Designing a minibinder against transcriptional coactivator p15 (PC4)

Target, PC4 from Methylobacteriaceae (possibly one domain of the protein): MTDLRIVAIVRKNNLEEVRVSVSTGGRYPLVDMRVFSTTGAKRGEPAATRAGICVPRDQLPALIEALQAAEREASR

Starting minibinder, 80 residues: SRLKELEKVDPKSALDAILTFASILESISSEEFEKEVEELVKIVKSKFSPGLAEALLKIAKIVLPKDLFEKFEKEFEAQS

The predicted pose of the binder on its target:
Amino acid sequence: MTDLRIVAIVRKNNLEEVRVSVSTGGRYPLVDMRVFSTTGAKRGEPAATRAGICVPRDQLPALIEALQAAEREASR
Amino acid sequence: SRLKELEKVDPKSALDAILTFASILESISSEEFEKEVEELVKIVKSKFSPGLAEALLKIAKIVLPKDLFEKFEKEFEAQS
């Protein structure tokens, strides 16, 4: 069982947010970036969706590079 | 098939594209991948701008085992 600690939240829309979380309790540091949604949630608390990525920390520079490439395209 | 999830993504939303695509690749078996790689690449290259498609190629490199990424990359380069 992995304990994820939220380190950032980026709002997507009124119903969804992207949570960036880290886990240090397992064998490797992990970083998760994932959509959480109130759609289908029982108490109105956002619930994790399948839309996301989880990487070991040593892959984080590659993920950042991919996100920066997407940002450059979106900023045209 | 989860490919329909990717087909439903707003093509202007880079964040949704990246996160949905990564999720599909993380969950896909080798057998399923071999059956679906042509259609997956077709969706990526036809639905998204060239720049976003290249960003998704970078995501594939992160998520896929080396041998599967090589197949994805070959198909990506083969489709116009």

The site on the target had a strand portion and a helical portion. The strands contributed K12, V18, M33, V35 and the run G52, I53, C54 and V55, preceded by the loop residues R50 and A51. The helical surface, rich in alanine and leucine, comprised Q59, A62, L63, A66, L67, A69, A70, E73 and A74.

All structures here were predicted, and every binding outcome was computed from their interfaces, not measured. The model could not place the starting binder on the target with any certainty. Each trial changed the working design, meaning the best binder up to that point.

1. A14P, in binder helix 2, raised predicted affinity by a large margin. The binder now settled into a defined position, with P14 lightly brushing target A70 and A74. Such faint contact hardly explained the size of the gain. Proline restricts the backbone, so it may have helped fix the start of helix 2 in a useful orientation. A14P was carried forward.

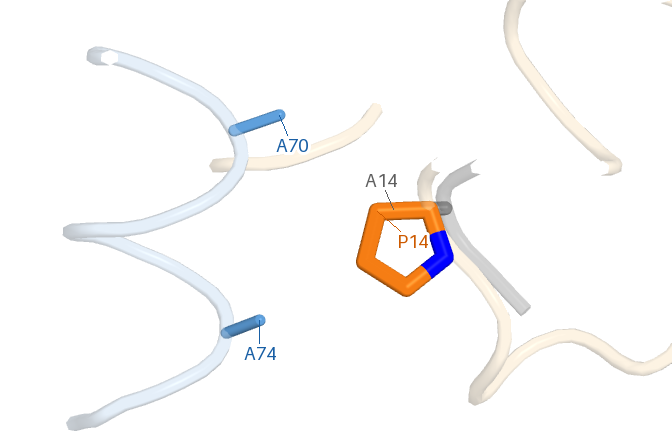
A14P beside target A70 and A74, with the old side chain in gray, the new one in orange and target residues in blue. These views use one predicted model apiece and draw its polar contacts as dashes; the text goes by what most predictions agree on, which may be fewer bonds.

2. L19F/I59V scored below the working design and was dropped. In helix 2, binder L19 had rested against target V18, M33, A51 and G52 and made a backbone hydrogen bond with G52. F19 additionally reached target V35 and I53 but lost that bond, and binder L15 stopped packing against target V18. In helix 4, the shorter V59 only grazed target I53 and A66, where I59 had fitted closely. The ring may have displaced the backbone, the valine may have left a gap, or both.

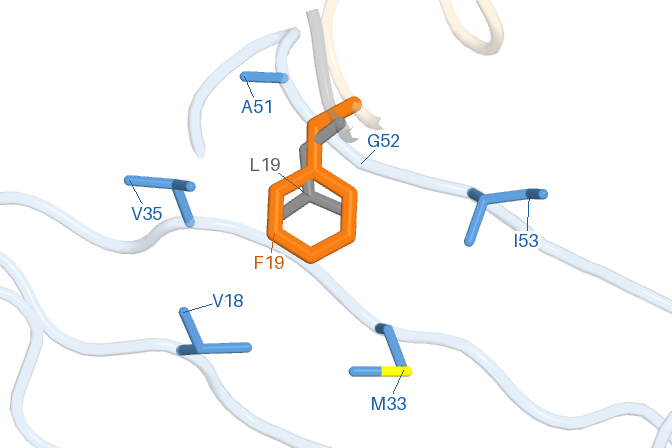
L19F among target V18, M33, V35, A51, G52 and I53.

3. K58R/I62G made the binder far less likely to bind, by the model, and was discarded. Both positions lay in helix 4, where K58 had leaned on target A66 and A69, and I62 on target A62 and L63. The variant had no reliable placement. Glycine removes a hydrophobic side chain and tends to destabilize helices, which made I62G the likelier cause, although the changes were not tested separately.

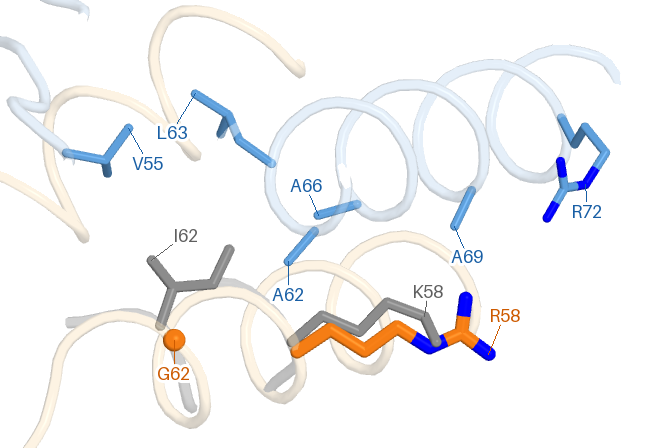
K58R and I62G overlaid on the earlier design's pose, with target V55, A62, L63, A66, A69 and R72.

4. With I18L/I62S, computed binding went down sharply, so the working design stayed as it was. Binder I18, in helix 2, had made only glancing contact with target L67 and A70, while I62 had covered target A62 and L63. Again the model found no convincing complex. A small polar serine is a poor substitute for isoleucine on a nonpolar patch. Together with trial 3, this suggested that position 62 needed hydrophobic bulk, though a second change clouded each result.

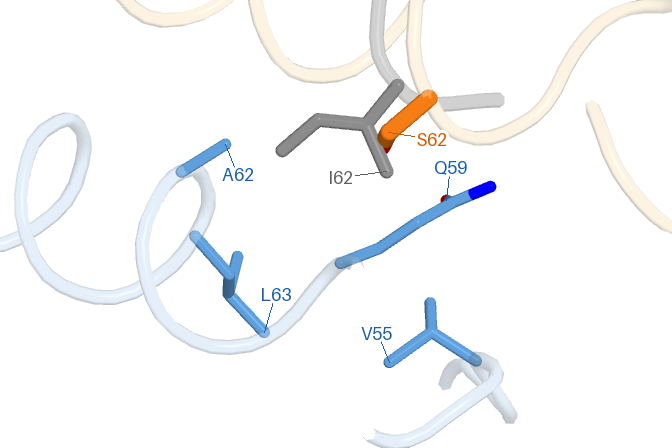
I62S near target V55, Q59, A62 and L63.

5. S23G, in helix 2, scored above the working design and was kept alongside A14P. Binder S23 had hydrogen-bonded to the backbone of target R50, whereas G23 formed a backbone-to-backbone hydrogen bond with target G52. Elsewhere, binder P14 settled more firmly onto target A70 and A74, and binder E26 gained a salt bridge to target R34. Removing the side chain probably let the helix approach the target strand closely enough to outweigh glycine's usual cost in a helix.

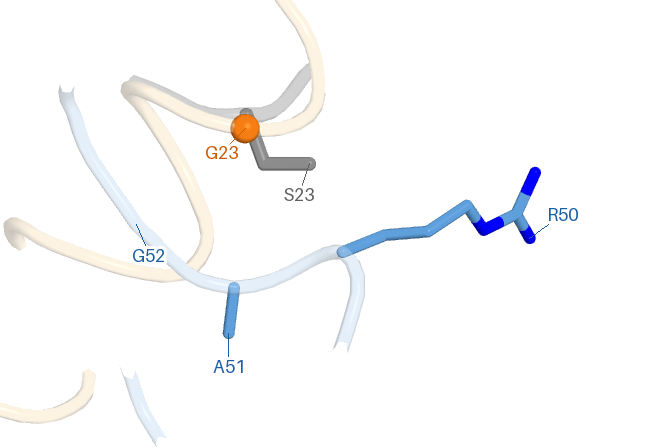
S23G next to target R50, A51 and G52.

6. G51D was expected to be a much weaker binder and was not retained. Binder G51, in helix 4, had sat just within reach of target E73. Aspartate put a negative charge close to that glutamate, so repulsion was a plausible explanation. The position may also have had little room for any side chain.

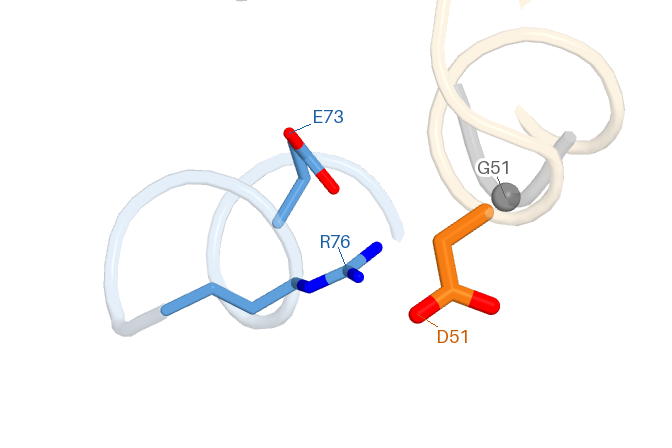
G51D with target E73 and R76.

7. E26H/L52A left predicted affinity about level, and neither change was adopted. In helix 2, H26 gave up the salt bridge from E26 to target R34. It preserved the packing against target I53 and the hydrogen bond to the backbone of C54, and added packing against C54. In helix 4, L52 had skimmed target A70 and E73, and A52 skimmed only E73. The salt bridge therefore looked dispensable, although gains and losses could have cancelled.

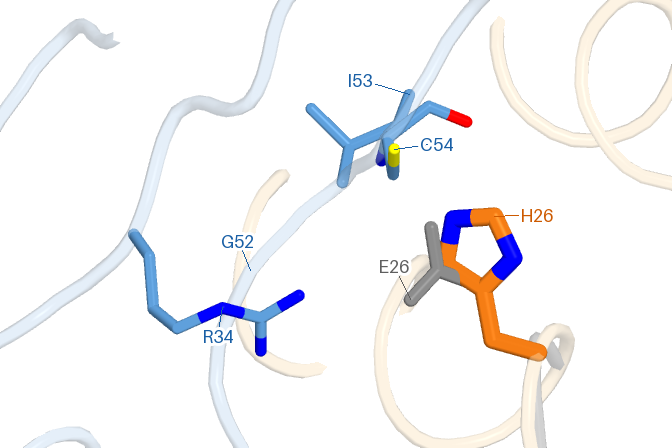
E26H beside target R34, G52, I53 and C54.

8. A22P caused a steep fall in predicted affinity and was rejected. Proline lay against target I53 just as alanine had, but its neighbors suffered. Binder L19 lost its packing with target A51, G23 its hydrogen bond to target G52, and E26 its salt bridge to target R34. Proline lacks the amide hydrogen needed within a helix, so it probably distorted the stretch of helix 2 that ran along the target strand.

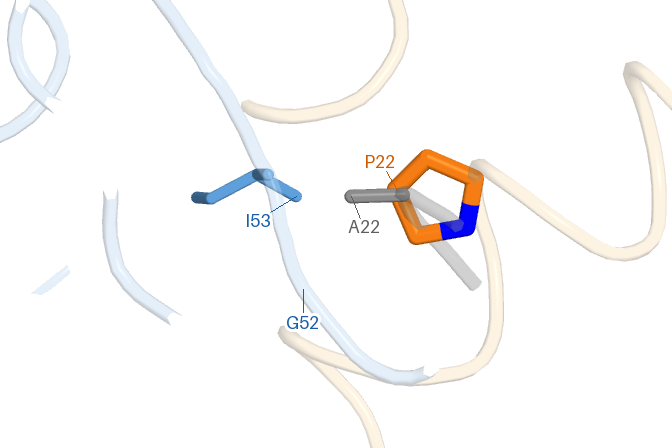
A22P with target G52 and I53.

9. S49Y lowered computed binding and was set aside. Binder S49, in a loop, had only just reached target E73, whereas tyrosine packed against it. The added contact did not explain the decline. One possibility was that the bulky ring disturbed the loop's preferred shape.

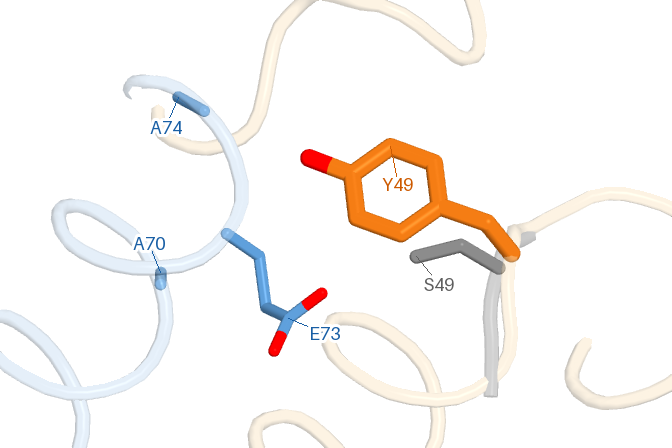
S49Y near target A70, E73 and A74.

10. R2A scored about the same as the working design, which kept its arginine. In helix 1, R2 had packed against target R50, bringing two positive charges close together. Alanine made no consistent contact with the target. Relief of repulsion may have offset the lost packing, or the position may simply have mattered little.

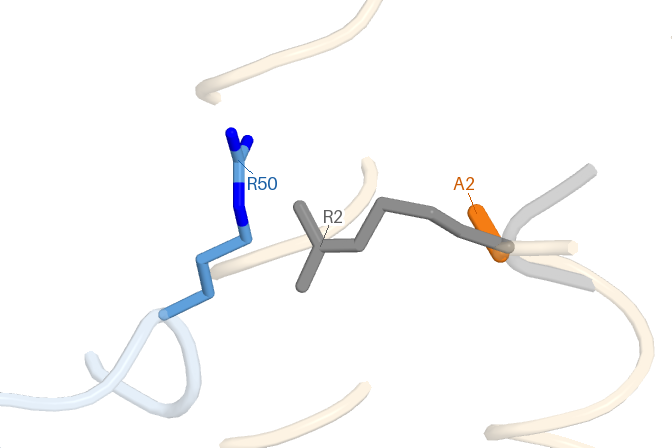
R2A and target R50.

11. E26Q/A55V was expected to be a stronger binder, and both changes joined A14P/S23G in the working design. Binder Q26 held on to the hydrogen bond with the backbone of target C54 but lost the salt bridge to R34 and the packing against I53. In helix 4, binder A55 had rested on target A70 alone, while valine spread across A66, A69 and A70. Meanwhile, binder P14 no longer packed against target A70, nor binder I59 against target A66. Alanines leave shallow hollows that a larger nonpolar side chain can fill, which offered a reasonable explanation, but neither change was isolated.

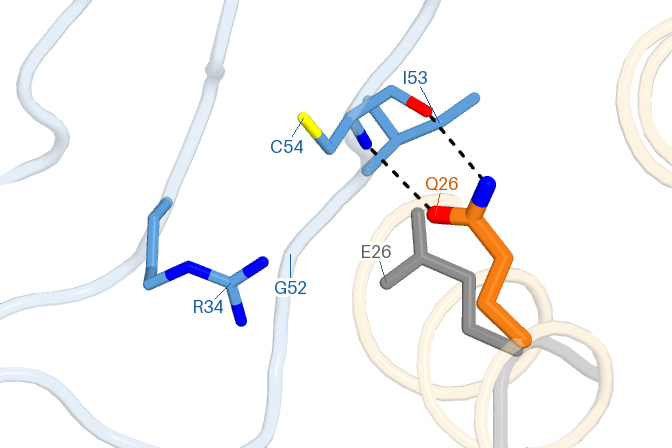
E26Q with target R34, G52, I53 and C54.

12. T20I made no appreciable difference to computed binding and was not taken up. Threonine and isoleucine at this helix 2 position both made only marginal contact with target A51. The side chain seemed too peripheral for extra hydrophobicity to help.

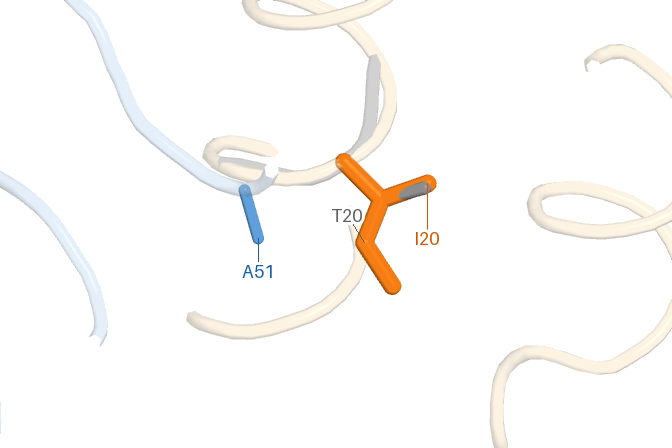
T20I beside target A51.

13. After L15V, the binder was about as likely to bind as before, by the model, and L15 stayed. This helix 2 leucine had lightly touched target V18 and M33. Valine brushed only V18, while binder L19 gained packing against target I53. The hydrophobic patch apparently absorbed a modest trim at its edge.

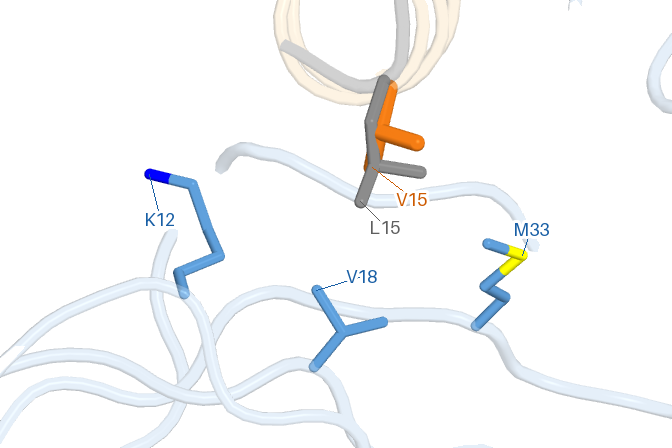
L15V near target K12, V18 and M33.

14. E5P left predicted affinity essentially unchanged and was not carried forward. Binder E5, in helix 1, had formed a salt bridge with target R50. Proline had no lasting target contact, and binder R2 also stopped packing against R50. As in trial 10, the contacts between helix 1 and this target loop appeared to contribute little.

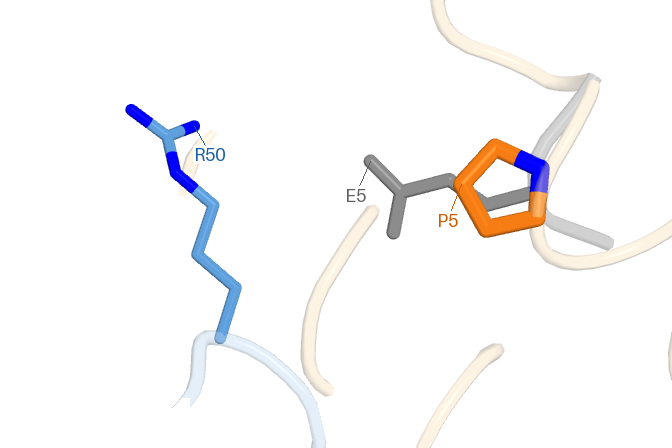
E5P and target R50.

15. A22R/G51L scored far below the working design and was discarded. Binder A22 had been tucked against target I53, and G51 had grazed target E73, but the variant could not be placed with confidence. Both changes put large side chains where very small ones had been, so crowding was a likely cause. Either could have been responsible, since each position had already responded badly to a different change.

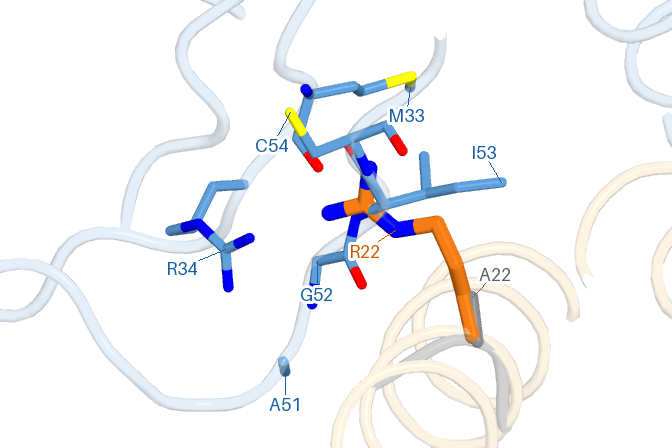
A22R overlaid on the earlier design's pose, with target M33, R34, A51, G52, I53 and C54.

16. With V55I, computed binding held roughly steady, so the valine remained. It had covered target A66, A69 and A70, whereas isoleucine packed against only A69 and A70. Binder K58 also lost its packing with target A66, while binder S49 gained a hydrogen bond to target E73. The extra carbon seemed to rearrange contacts without a net benefit.

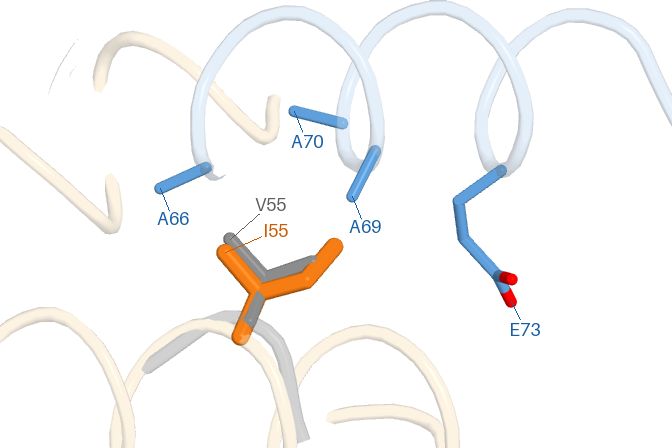
V55I among target A66, A69, A70 and E73.

The best design overall came from trial 11 and carried A14P/S23G/E26Q/A55V. It scored far above the starting binder, and its interface was predicted with confidence.

Final sequence: SRLKELEKVDPKSPLDAILTFAGILQSISSEEFEKEVEELVKIVKSKFSPGLAEVLLKIAKIVLPKDLFEKFEKEFEAQS

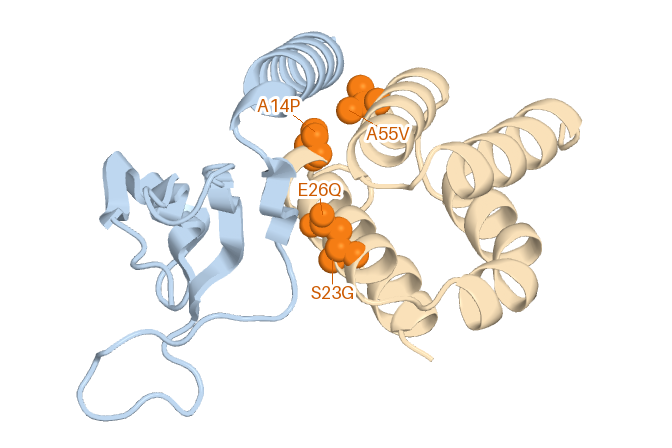
The whole final complex, with the target in pale blue, the binder in pale orange and side chains that differ from the start as orange spheres.

The predictions favored a binder that laid helix 2 closely along target G52 to C54. Binder L19 covered target V18, M33 and A51, and both L19 and G23 made backbone hydrogen bonds with target G52. A small alanine at binder position 22 fitted against target I53. At position 26, glutamate, histidine and glutamine all hydrogen-bonded to the backbone of target C54, and a negative charge appeared unnecessary. Proline at position 14, against target A74, gave the one large gain, possibly by shaping the backbone.

On helix 4, the predictions favored medium-sized nonpolar side chains. Binder V55, or equally an isoleucine, lay on the target's alanine patch, with binder K58 alongside on target A66. Binder I59 and V63 met target I53, and binder I62 covered target A62 and L63. At the edges, binder D16 made a salt bridge to target K12 that was never tested, while positions 2, 5, 15 and 20 tolerated the changes tried.

The model disfavored proline at binder position 22, aspartate at 51 next to target E73, and tyrosine at 49. Less certainly, because they came in paired changes, it also disfavored a small residue at 62, bulky residues at 22 and 51, and phenylalanine at 19 combined with valine at 59.